# Supplementary Note: Sequential Edits to a Nanobody Against an S4 Domain Protein

The target is a bacterial RNA-binding S4 domain-containing protein, and the sequence shown may be one domain of it.

Target sequence: MQFKLDGEEFITLQSLLKVAGLSDTGGGAKVAITGGEVKVDGEVELRRGKKIRAGQKVSFAGEEIEVLA

Starting nanobody, the binder: QVQLQESGGGLVQAGGSLRLSCTASGRTDSIDIMGWFRQAPGKEREFVATVFTFDGDTDYADSVKGRFTISRDNAKNTVYLQMNSLKPEDTAVYYCAAGEYYGGRRASRFQYWGQGTQVTVSS

Computed backbone of the complex, before any changes:
Amino acid sequence: MQFKLDGEEFITLQSLLKVAGLSDTGGGAKVAITGGEVKVDGEVELRRGKKIRAGQKVSFAGEEIEVLA
Amino acid sequence: QVQLQESGGGLVQAGGSLRLSCTASGRTDSIDIMGWFRQAPGKEREFVATVFTFDGDTDYADSVKGRFTISRDNAKNTVYLQMNSLKPEDTAVYYCAAGEYYGGRRASRFQYWGQGTQVTVSS
Repeated sequence: MQFKLDGEEFITLQSLLKVAGLSDTGGGAKVAITGGEVKVDGEVELRRGKKIRAGQKVSFAGEEIEVLA
Repeated sequence: QVQLQESGGGLVQAGGSLRLSCTASGRTDSIDIMGWFRQAPGKEREFVATVFTFDGDTDYADSVKGRFTISRDNAKNTVYLQMNSLKPEDTAVYYCAAGEYYGGRRASRFQYWGQGTQVTVSS
């Protein structure tokens, strides 16, 4: 699936999971990230506030989000 | 649902200071970002400042950098806007805003809004 930044510089990792519908609530996104279940460009990311920019890919629970400009 | 309540607006002379407060209630654990917008008569609502709830990182419009400071009290679910060195150009209704996610600086990207508090800066 894809997320378009639409002129913004970044989206935070926690926000991306919430807006993509991969987490039921902010609490679910927090647990997934801090629990090591989320990868950014193939590497585990533990920071909820990690800035995700155009060209990056986020994976969680068998889903992948490509972030576009 | 999230409800936002502003306070602290008023009339102040140029060069003066005001401190705005905004308290969030309801499902506040779902809020990633809180901040302030302002709207002068005949203008669109414009971005002023934001703070992320999970790490405290801040962002400011260029027109207020160095004069305004946003801060958050996590225990009270309250954000503050300390406004120093006020100018007549800062006269506006100031709105507290909150978002469940960060989608940018545009007002349309924020889901919850307060009723607004008037700030008037006289010359």

Structures and changes in binding alike are computed predictions, not laboratory measurements. Residues are numbered sequentially along each chain.

## Tryptophan in place of Tyr101, asparagine in place of Gly103 and Arg106

Honestly, the design with tryptophan in place of Tyr101 and asparagine in place of both Gly103 and Arg106 looks like a wash in the predictions. All three positions lie in the binder's third CDR loop. Tyr101 rests against the target's Ser15 and Val19, and Trp101 does the same. Gly103 only grazes target Glu8; Asn103 comes near Phe3, Leu5, Glu8, Phe10 and Ile11 without settling firmly on any of them. Arg106 gives up the most: its side chain hydrogen-bonds to the backbone of Asp6 and forms salt bridges with Asp6 and Glu8, whereas Asn106 has only a marginal contact with Glu8. Binder Arg109 gains a salt bridge with Glu8, which may offset part of that lost charge pairing. The starting design remains the incumbent.

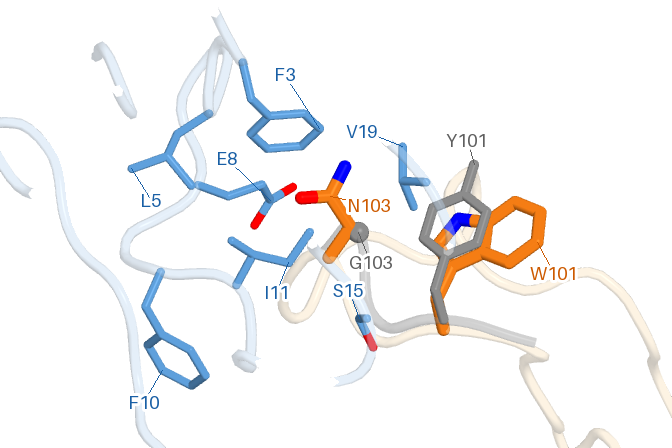
Tryptophan in place of Tyr101 and asparagine in place of Gly103, near target residues Phe3, Leu5, Glu8, Phe10, Ile11, Ser15 and Val19; old side chains are gray, new ones orange and target residues blue. Throughout, dashed lines are the polar contacts of just the one model drawn; some don't hold up in repeat predictions, and the text doesn't count them.

## Glycine in place of Phe54, threonine in place of Asp55, arginine in place of Tyr102

The binder bearing glycine in place of Phe54, threonine in place of Asp55 and arginine in place of Tyr102 is predicted to underperform the incumbent, by a plain margin. In the second CDR loop, Phe54 covers target Thr12, Arg48 and Gly49, while Asp55 sits at the edge of Gly49. In the third, Tyr102 lies against Phe10 and its backbone hydrogen-bonds to Ser15. The edited complex is not modelled with confidence, so its new contacts cannot be read. One likely factor is the loss of two aromatic side chains at once, though the edits are not separated. The incumbent stands.

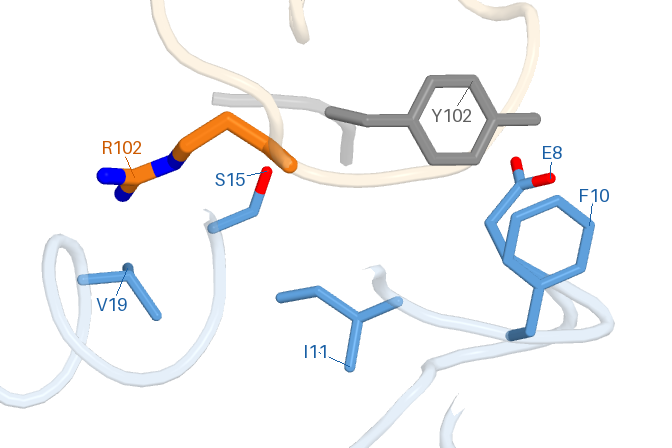
Arginine in place of Tyr102, laid onto the earlier design's pose, near target residues Glu8, Phe10, Ile11, Ser15 and Val19.

## Tryptophan in place of Gly103

Entry note: the variant with tryptophan in place of Gly103 is predicted to bind the target far more tightly than the incumbent. Glycine, with no side chain, makes only slight contact with target Glu8. Trp103 covers Phe3, Leu5, Glu8 and Ile11, and its side chain hydrogen-bonds to the backbone of Leu5. Elsewhere, binder Phe52 shifts from Thr12 to Arg48 and Gly49, Phe54 leaves Gly49, and Asp32 now also lies against Lys18. As a single edit, this one isolates the effect: a large aromatic side chain probably suits the hydrophobic residues Phe3, Leu5 and Ile11. Trp103 is carried forward in the new incumbent.

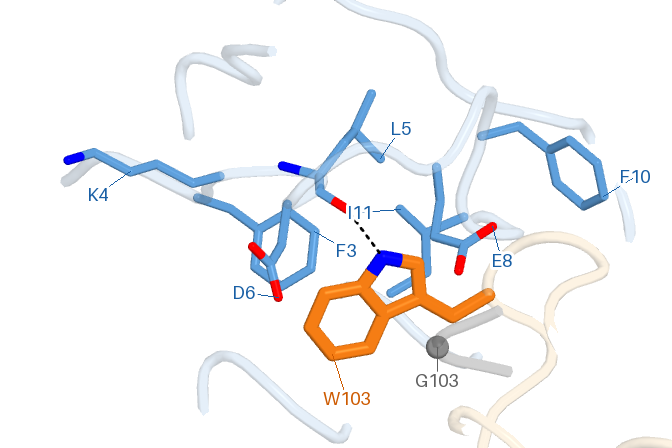
Tryptophan in place of Gly103, near target residues Phe3, Lys4, Leu5, Asp6, Glu8, Phe10 and Ile11.

## Tryptophan in place of Thr58, phenylalanine in place of Asp59, lysine in place of Arg105

The predicted outcome of tryptophan in place of Thr58, phenylalanine in place of Asp59 and lysine in place of Arg105 is a large loss of binding to the target. Thr58 and Asp59, in the second CDR loop, both sit at the margin near target Lys51, with Asp59 also near Phe10. Trp58 finds no lasting contact, while Phe59 settles against Phe10. Arg105 hydrogen-bonds through its backbone to Glu8; Lys105 loses that bond and stays only nearby. Binder Phe52 returns to Thr12, leaving Arg48 and Gly49, and Asp32 no longer lies against Lys18. Phe54 regains Gly49 and Arg106 gains a salt bridge with Asp6, without rescuing the design. Removing a negative charge near Lys51 may contribute, but the three edits are not separated. The incumbent stands.

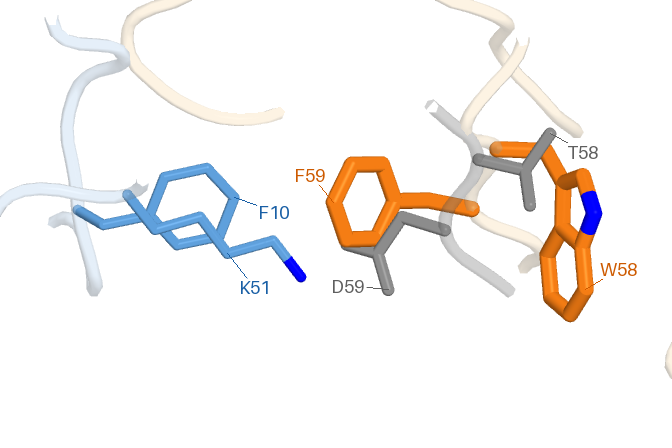
Phenylalanine in place of Asp59 and tryptophan in place of Thr58, near target residues Phe10 and Lys51.

## Alanine in place of Gly104

Substitution of alanine in place of Gly104; standing against the incumbent: predicted to underperform it by a wide margin. Gly104, in the third CDR loop, shares a backbone-to-backbone hydrogen bond with target Phe10. Ala104 loses it and rests against Glu8 instead. The disturbance spreads: neighboring Trp103 loses both its hydrogen bond to the Leu5 backbone and its packing against Leu5, and Arg106 leaves Gly7. Since this is the only edit, the loss belongs to it. The likely reason is size, with even one added methyl group being too much here. The incumbent is unchanged.

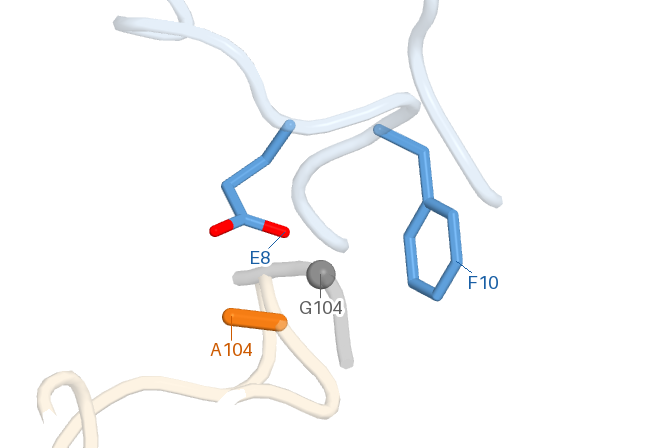
Alanine in place of Gly104, near target residues Glu8 and Phe10.

## Phenylalanine in place of Ser30, tyrosine in place of Asp55, lysine in place of Tyr102

In terms of predicted binding, phenylalanine in place of Ser30, tyrosine in place of Asp55 and lysine in place of Tyr102 together are a large step backward from the incumbent. Ser30, in the first CDR loop, and Asp55 have only slight contacts, with target Lys18 and Gly49 respectively. Tyr102 does much more: it lies against Phe10 and Thr12, pairs backbone to backbone with Thr12, and hydrogen-bonds through its backbone to Ser15. The edited complex has no reliable modelled arrangement, so the fate of these contacts is unknown. Lysine's charged, non-aromatic side chain is probably a poor substitute beside Phe10, though the other edits may share the blame. The incumbent stands.

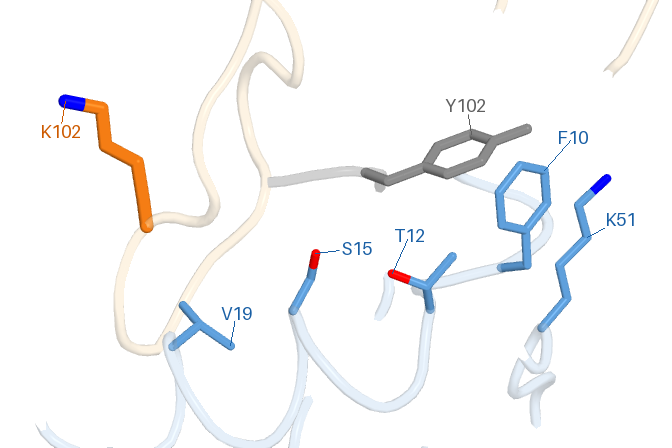
Lysine in place of Tyr102, laid onto the earlier design's pose, near target residues Phe10, Thr12, Ser15, Val19 and Lys51.

## Leucine in place of Asp32, tyrosine in place of Trp103, asparagine in place of Arg109

Honestly, the design with leucine in place of Asp32, tyrosine in place of Trp103 and asparagine in place of Arg109 looks like a large step backward in the predictions. Asp32, in the first CDR loop, hydrogen-bonds to target Gln14 and Ser15 and forms a salt bridge with Lys18. Trp103 covers Phe3, Leu5, Glu8 and Ile11. Arg109 forms salt bridges with Asp6 and Glu8, and its side chain hydrogen-bonds to the Asp6 backbone. The model does not place the edited binder dependably. Neither leucine nor asparagine carries a charge, so the salt bridges at 32 and 109 cannot be kept, a likely part of the loss. How much the change at 103 adds is unresolved. The incumbent stands.

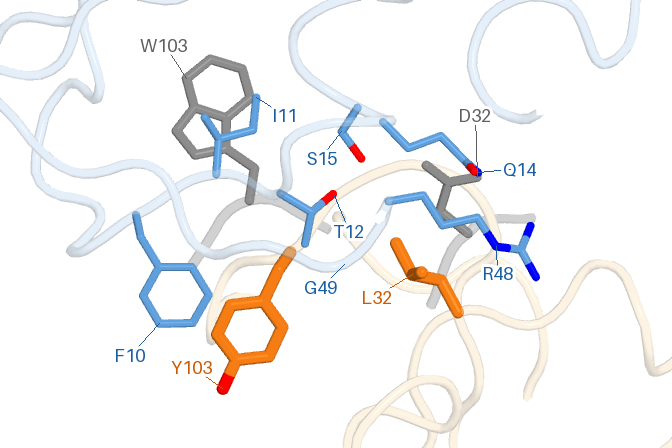
Tyrosine in place of Trp103 and leucine in place of Asp32, near target residues Phe10, Ile11, Thr12, Gln14, Ser15, Arg48 and Gly49.

## Valine in place of Ile33, tryptophan in place of Phe52, tyrosine in place of Phe54

The binder bearing valine in place of Ile33, tryptophan in place of Phe52 and tyrosine in place of Phe54 is predicted to outperform the incumbent, by a plain margin. Position 33, in the first CDR loop, has no steady target contact before or after. Phe52 touches target Gln14, Arg48 and Gly49; Trp52 keeps all three and adds Thr12, perhaps because its side chain is larger. Tyr54 keeps Arg48 but leaves Gln14. Binder Arg106 also gains a backbone hydrogen bond to Glu8. The gain belongs to the set, not to any one member. Val33, Trp52 and Tyr54 are carried forward alongside Trp103.

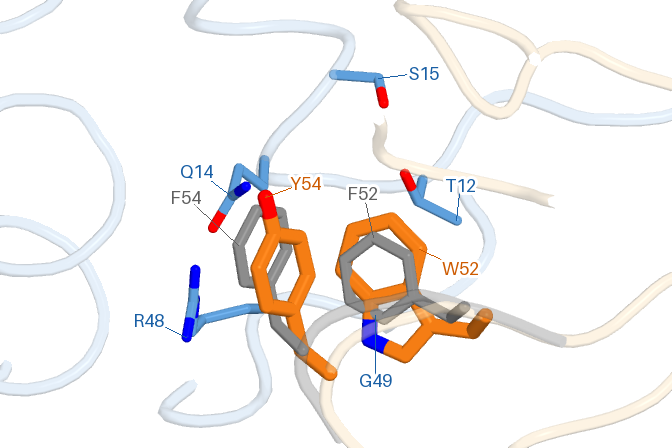
Tryptophan in place of Phe52 and tyrosine in place of Phe54, near target residues Thr12, Gln14, Ser15, Arg48 and Gly49.

## Leucine in place of Glu100, aspartate in place of Tyr101, lysine in place of Arg106

Entry note: the variant with leucine in place of Glu100, aspartate in place of Tyr101 and lysine in place of Arg106 is predicted to bind the target far less tightly than the incumbent. The backbone hydrogen bond from position 100 to target Lys18 survives. Tyr101 touches Ser15, Lys18 and Val19; Asp101 keeps Ser15 and forms a salt bridge with Lys18. Lys106 retains the backbone hydrogen bond to Glu8 and packing there, but loses arginine's salt bridge with Glu8, its side-chain hydrogen bond to the Asp6 backbone and its contact with Gly7. Binder Asp32 also loses its hydrogen bond to Ser15. Leucine removes a negative charge near Lys18, a possible factor, but the contacts do not settle the cause. The incumbent stands.

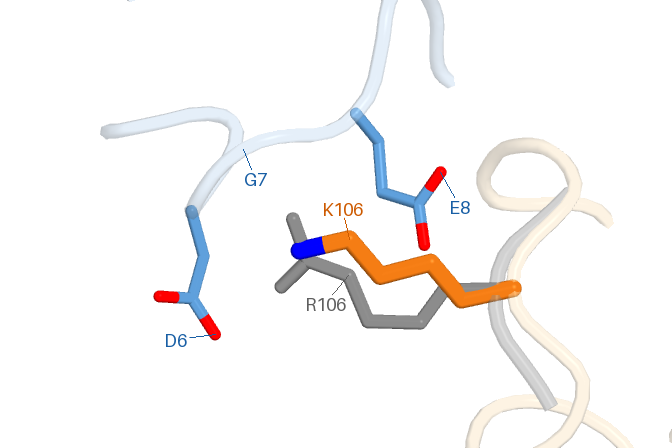
Lysine in place of Arg106, near target residues Asp6, Gly7 and Glu8.

## Leucine in place of Trp52, aspartate in place of Tyr101, lysine in place of Arg106

The predicted outcome of leucine in place of Trp52, aspartate in place of Tyr101 and lysine in place of Arg106 is a large gain in binding to the target. Trp52 touches target Thr12, Gln14, Arg48 and Gly49, whereas Leu52 keeps only a slight contact with Gly49. Binder Tyr54 now lies against Gly49 as well as Arg48, and its side chain hydrogen-bonds to the backbone of both. Asp101 stays against Ser15 and Val19 and adds a salt bridge with Lys18. Lys106 keeps only its packing against Glu8, and Asp32 again loses Ser15. The smaller leucine may leave Tyr54 more room, but credit stays with the set. Leu52, Asp101 and Lys106 join Val33, Tyr54 and Trp103 in the new incumbent.

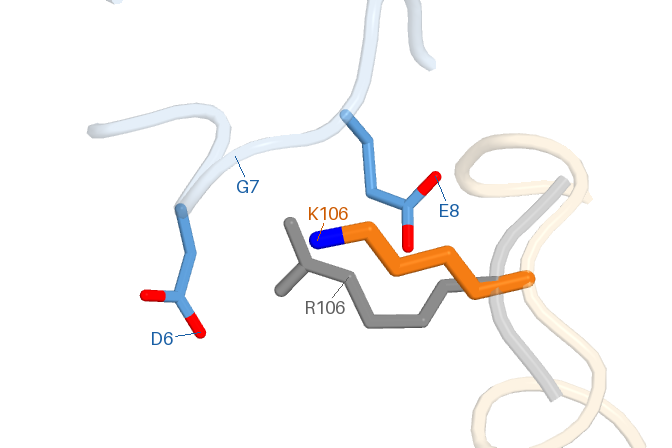
Lysine in place of Arg106, in the set with leucine at 52 and aspartate at 101, near target residues Asp6, Gly7 and Glu8.

## Threonine in place of Asp55, alanine in place of Asp101, phenylalanine in place of Tyr102

Substitution set threonine in place of Asp55, alanine in place of Asp101 and phenylalanine in place of Tyr102; standing against the incumbent: predicted to underperform it by a wide margin. Phe102 keeps every listed contact of Tyr102, with target Phe10, Thr12 and Ser15. Asp55's slight contact with Gly49 disappears. Ala101 still touches Ser15 but loses Val19 and the salt bridge with Lys18. Binder Tyr54 loses its hydrogen bonds to the Arg48 and Gly49 backbones, leaves Gly49, and gains contact with Gln14. Uncharged alanine cannot pair with Lys18, a probable contributor, though not an isolated one. The incumbent stands.

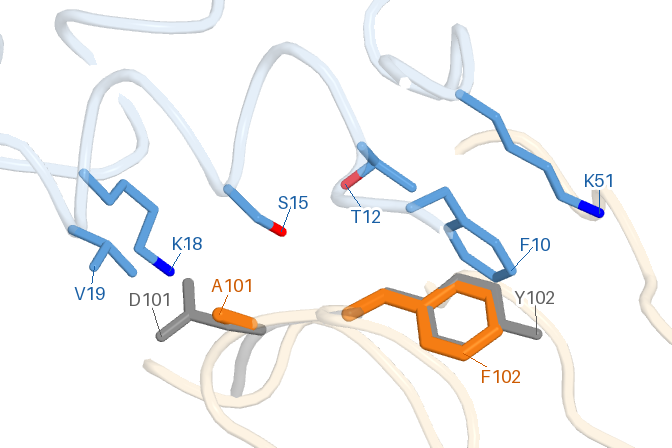
Phenylalanine in place of Tyr102 and alanine in place of Asp101, near target residues Phe10, Thr12, Ser15, Lys18, Val19 and Lys51.

## Lysine in place of Arg105

In terms of predicted binding, lysine in place of Arg105 is neither a gain nor a loss relative to the incumbent. Both residues hydrogen-bond through the backbone to target Glu8 and lie against Phe10. The two side chains share a positive charge, which probably helps make them interchangeable here. This single edit also suggests that lysine at 105 was not the main fault in the earlier set with Trp58 and Phe59, although the surrounding design differed. Arg105 is retained.

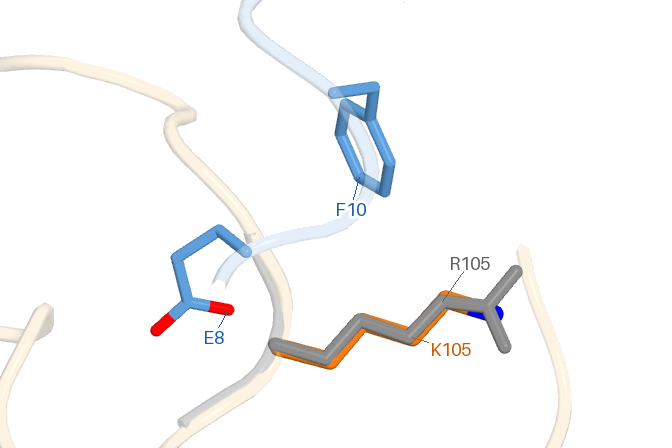
Lysine in place of Arg105, near target residues Glu8 and Phe10.

## Phenylalanine in place of Leu52, alanine in place of Gly104, lysine in place of Arg105

Honestly, the design with phenylalanine in place of Leu52, alanine in place of Gly104 and lysine in place of Arg105 looks like a large step backward in the predictions. Phe52 gains packing against target Arg48 and Gly49. Ala104 loses the backbone pairing with Phe10 and moves against Glu8, while Trp103 again loses both its contacts with Leu5. Lys105 trades its contacts with Glu8 and Phe10 for a salt bridge with Glu9. Binder Arg109 loses its hydrogen bond to the Asp6 backbone. New salt bridges from Asp57 to Lys51 and from Lys106 to Glu8, plus a further backbone hydrogen bond from Tyr102 to Thr12, do not compensate. Alanine's extra bulk is the likeliest cause, given the same losses when it was tried alone. The incumbent stands.

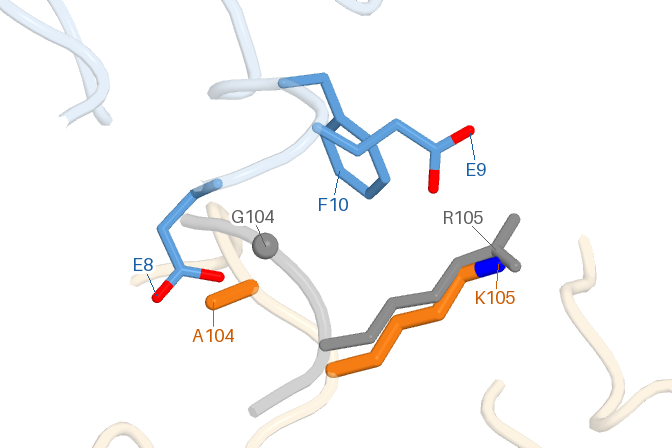
Lysine in place of Arg105 and alanine in place of Gly104, near target residues Glu8, Glu9 and Phe10.

## Leucine in place of Tyr54, asparagine in place of Asp101, phenylalanine in place of Tyr102

The binder bearing leucine in place of Tyr54, asparagine in place of Asp101 and phenylalanine in place of Tyr102 is predicted to underperform the incumbent, by a wide margin. Leu54 still touches target Arg48 but leaves Gly49, and both side-chain hydrogen bonds to the backbone there are gone. Asn101 stays against Ser15 and Val19 without the salt bridge to Lys18. Phe102 again preserves the contacts of Tyr102. Leucine cannot hydrogen-bond through its side chain and asparagine has no charge, so both losses are plausible contributors, in unknown proportion. The incumbent stands.

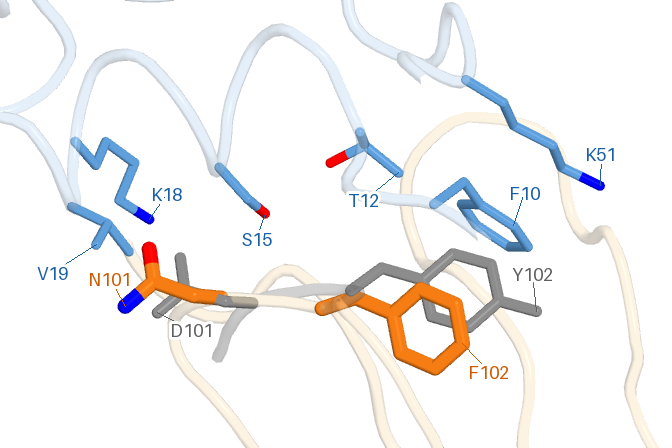
Phenylalanine in place of Tyr102 and asparagine in place of Asp101, near target residues Phe10, Thr12, Ser15, Lys18, Val19 and Lys51.

## Asparagine in place of Lys106

Entry note: the variant with asparagine in place of Lys106 is predicted to bind the target about as tightly as the incumbent. Lys106 lies against target Glu8; Asn106 does too, and adds a hydrogen bond to it. Asparagine's polar side chain can evidently engage Glu8 in the model without a positive charge, which may explain the even result. Lys106 is retained.

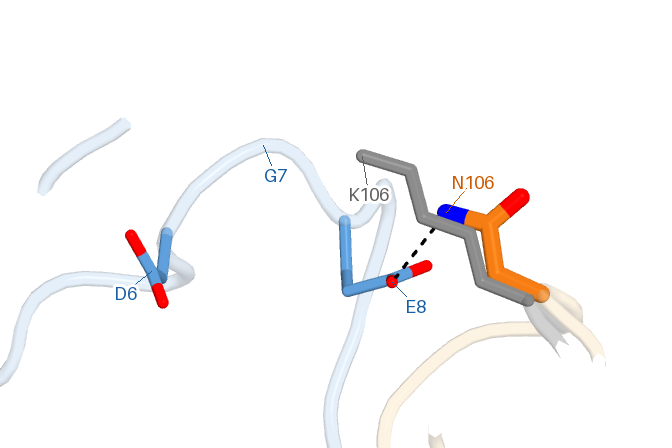
Asparagine in place of Lys106, near target residues Asp6, Gly7 and Glu8.

## Phenylalanine in place of Leu52, valine in place of Tyr102, lysine in place of Arg109

The predicted outcome of phenylalanine in place of Leu52, valine in place of Tyr102 and lysine in place of Arg109 is a large loss of binding to the target. Leu52 has little to lose beyond its slight contact with target Gly49. Tyr102 covers Phe10 and Thr12, and Arg109 holds Asp6 and Glu8 through salt bridges and a side-chain hydrogen bond to the Asp6 backbone. No trustworthy arrangement is modelled for the edited complex. Valine is smaller than tyrosine and lacks its ring, so it probably covers Phe10 less well. Lysine keeps arginine's charge, so charge loss does not explain the result. The incumbent stands.

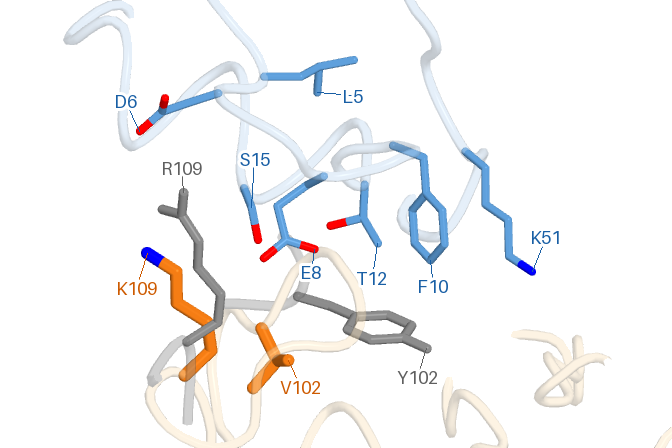
Valine in place of Tyr102 and lysine in place of Arg109, near target residues Leu5, Asp6, Glu8, Phe10, Thr12, Ser15 and Lys51.

## Tyrosine in place of Asp32 and Asp55, methionine in place of Tyr102

Substitution set tyrosine in place of both Asp32 and Asp55 and methionine in place of Tyr102; standing against the incumbent: predicted to underperform it by a wide margin. Asp32 hydrogen-bonds to target Gln14 and forms a salt bridge with Lys18. Tyr32 instead touches Thr12 and Gln14, with hydrogen bonds to Thr12 and the Arg48 backbone. Tyr55 lies against Arg48, and Met102 keeps the contacts of Tyr102. Binder Arg105 gains a salt bridge with Glu9, but Tyr54 loses its hydrogen bonds to Arg48 and Gly49 and its contact with Gly49. Neutral tyrosine cannot replace the Asp32 salt bridge, a likely part of the loss. The incumbent stands.

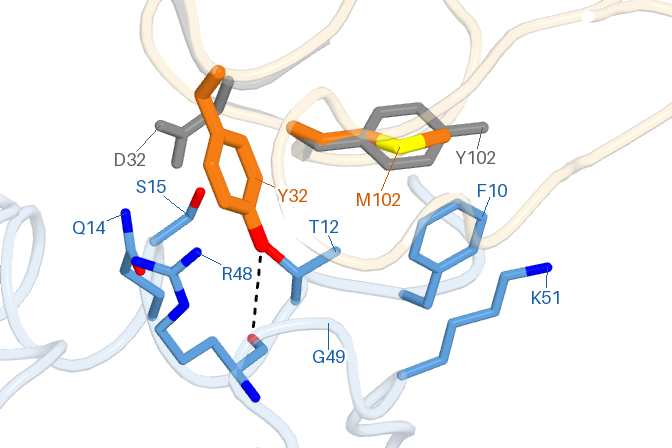
Methionine in place of Tyr102 and tyrosine in place of Asp32, near target residues Phe10, Thr12, Gln14, Ser15, Arg48, Gly49 and Lys51.

## The best design overall

The best design is the one carrying Val33, Leu52, Tyr54, Asp101, Trp103 and Lys106. It is predicted to bind far better than the starting nanobody, and its modelled interface is confident.

Best nanobody sequence: QVQLQESGGGLVQAGGSLRLSCTASGRTDSIDVMGWFRQAPGKEREFVATVLTYDGDTDYADSVKGRFTISRDNAKNTVYLQMNSLKPEDTAVYYCAAGEDYWGRKASRFQYWGQGTQVTVSS

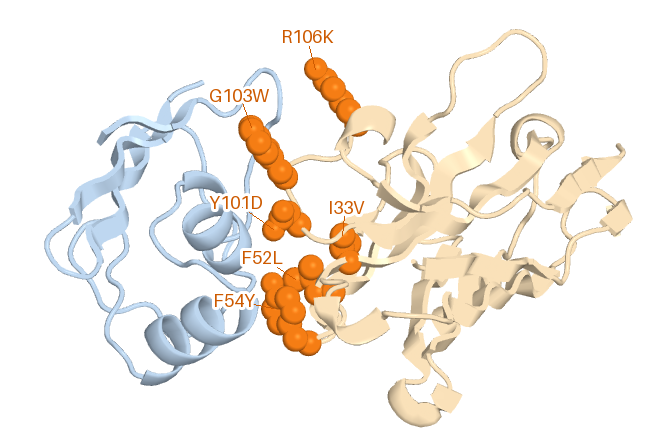
The whole complex, with the target in pale blue, the binder in pale orange and the side chains that differ from the start as orange spheres.

## What this target wants from a binder

The predictions favor a third CDR loop that carries most of the interface. Position 103 wants a large aromatic side chain: tryptophan brought a large gain alone, covering Phe3, Leu5 and Ile11. Position 104 wants glycine, since alanine lost badly alone and again in a set.

Charge should oppose the target's. Aspartates at 32 and 101 face Lys18, and every set that neutralized either from the incumbent lost, though never in isolation. Arg109 faces Asp6 and Glu8; asparagine and lysine there both appeared only in losing sets, so arginine is the safer choice. Asp59 pairs with Lys51 in the best design and is worth keeping, on thinner evidence.

Tyr102 covers Phe10 and Thr12 and is best left alone. Phenylalanine and methionine preserve its contacts, but all five replacements came in losing sets, so its own weight is unknown. Tyr54 suits the Arg48 and Gly49 backbones, where a side chain that both packs and hydrogen-bonds seems useful.

Some positions are forgiving. Lysine matches arginine at 105, and asparagine matches lysine at 106. At 52, more contact did not mean better predicted binding: leucine, which touches little, belongs to the best design. The main things to avoid are added bulk at 104, lost negative charge near Lys18, and judging an edit by its number of contacts alone.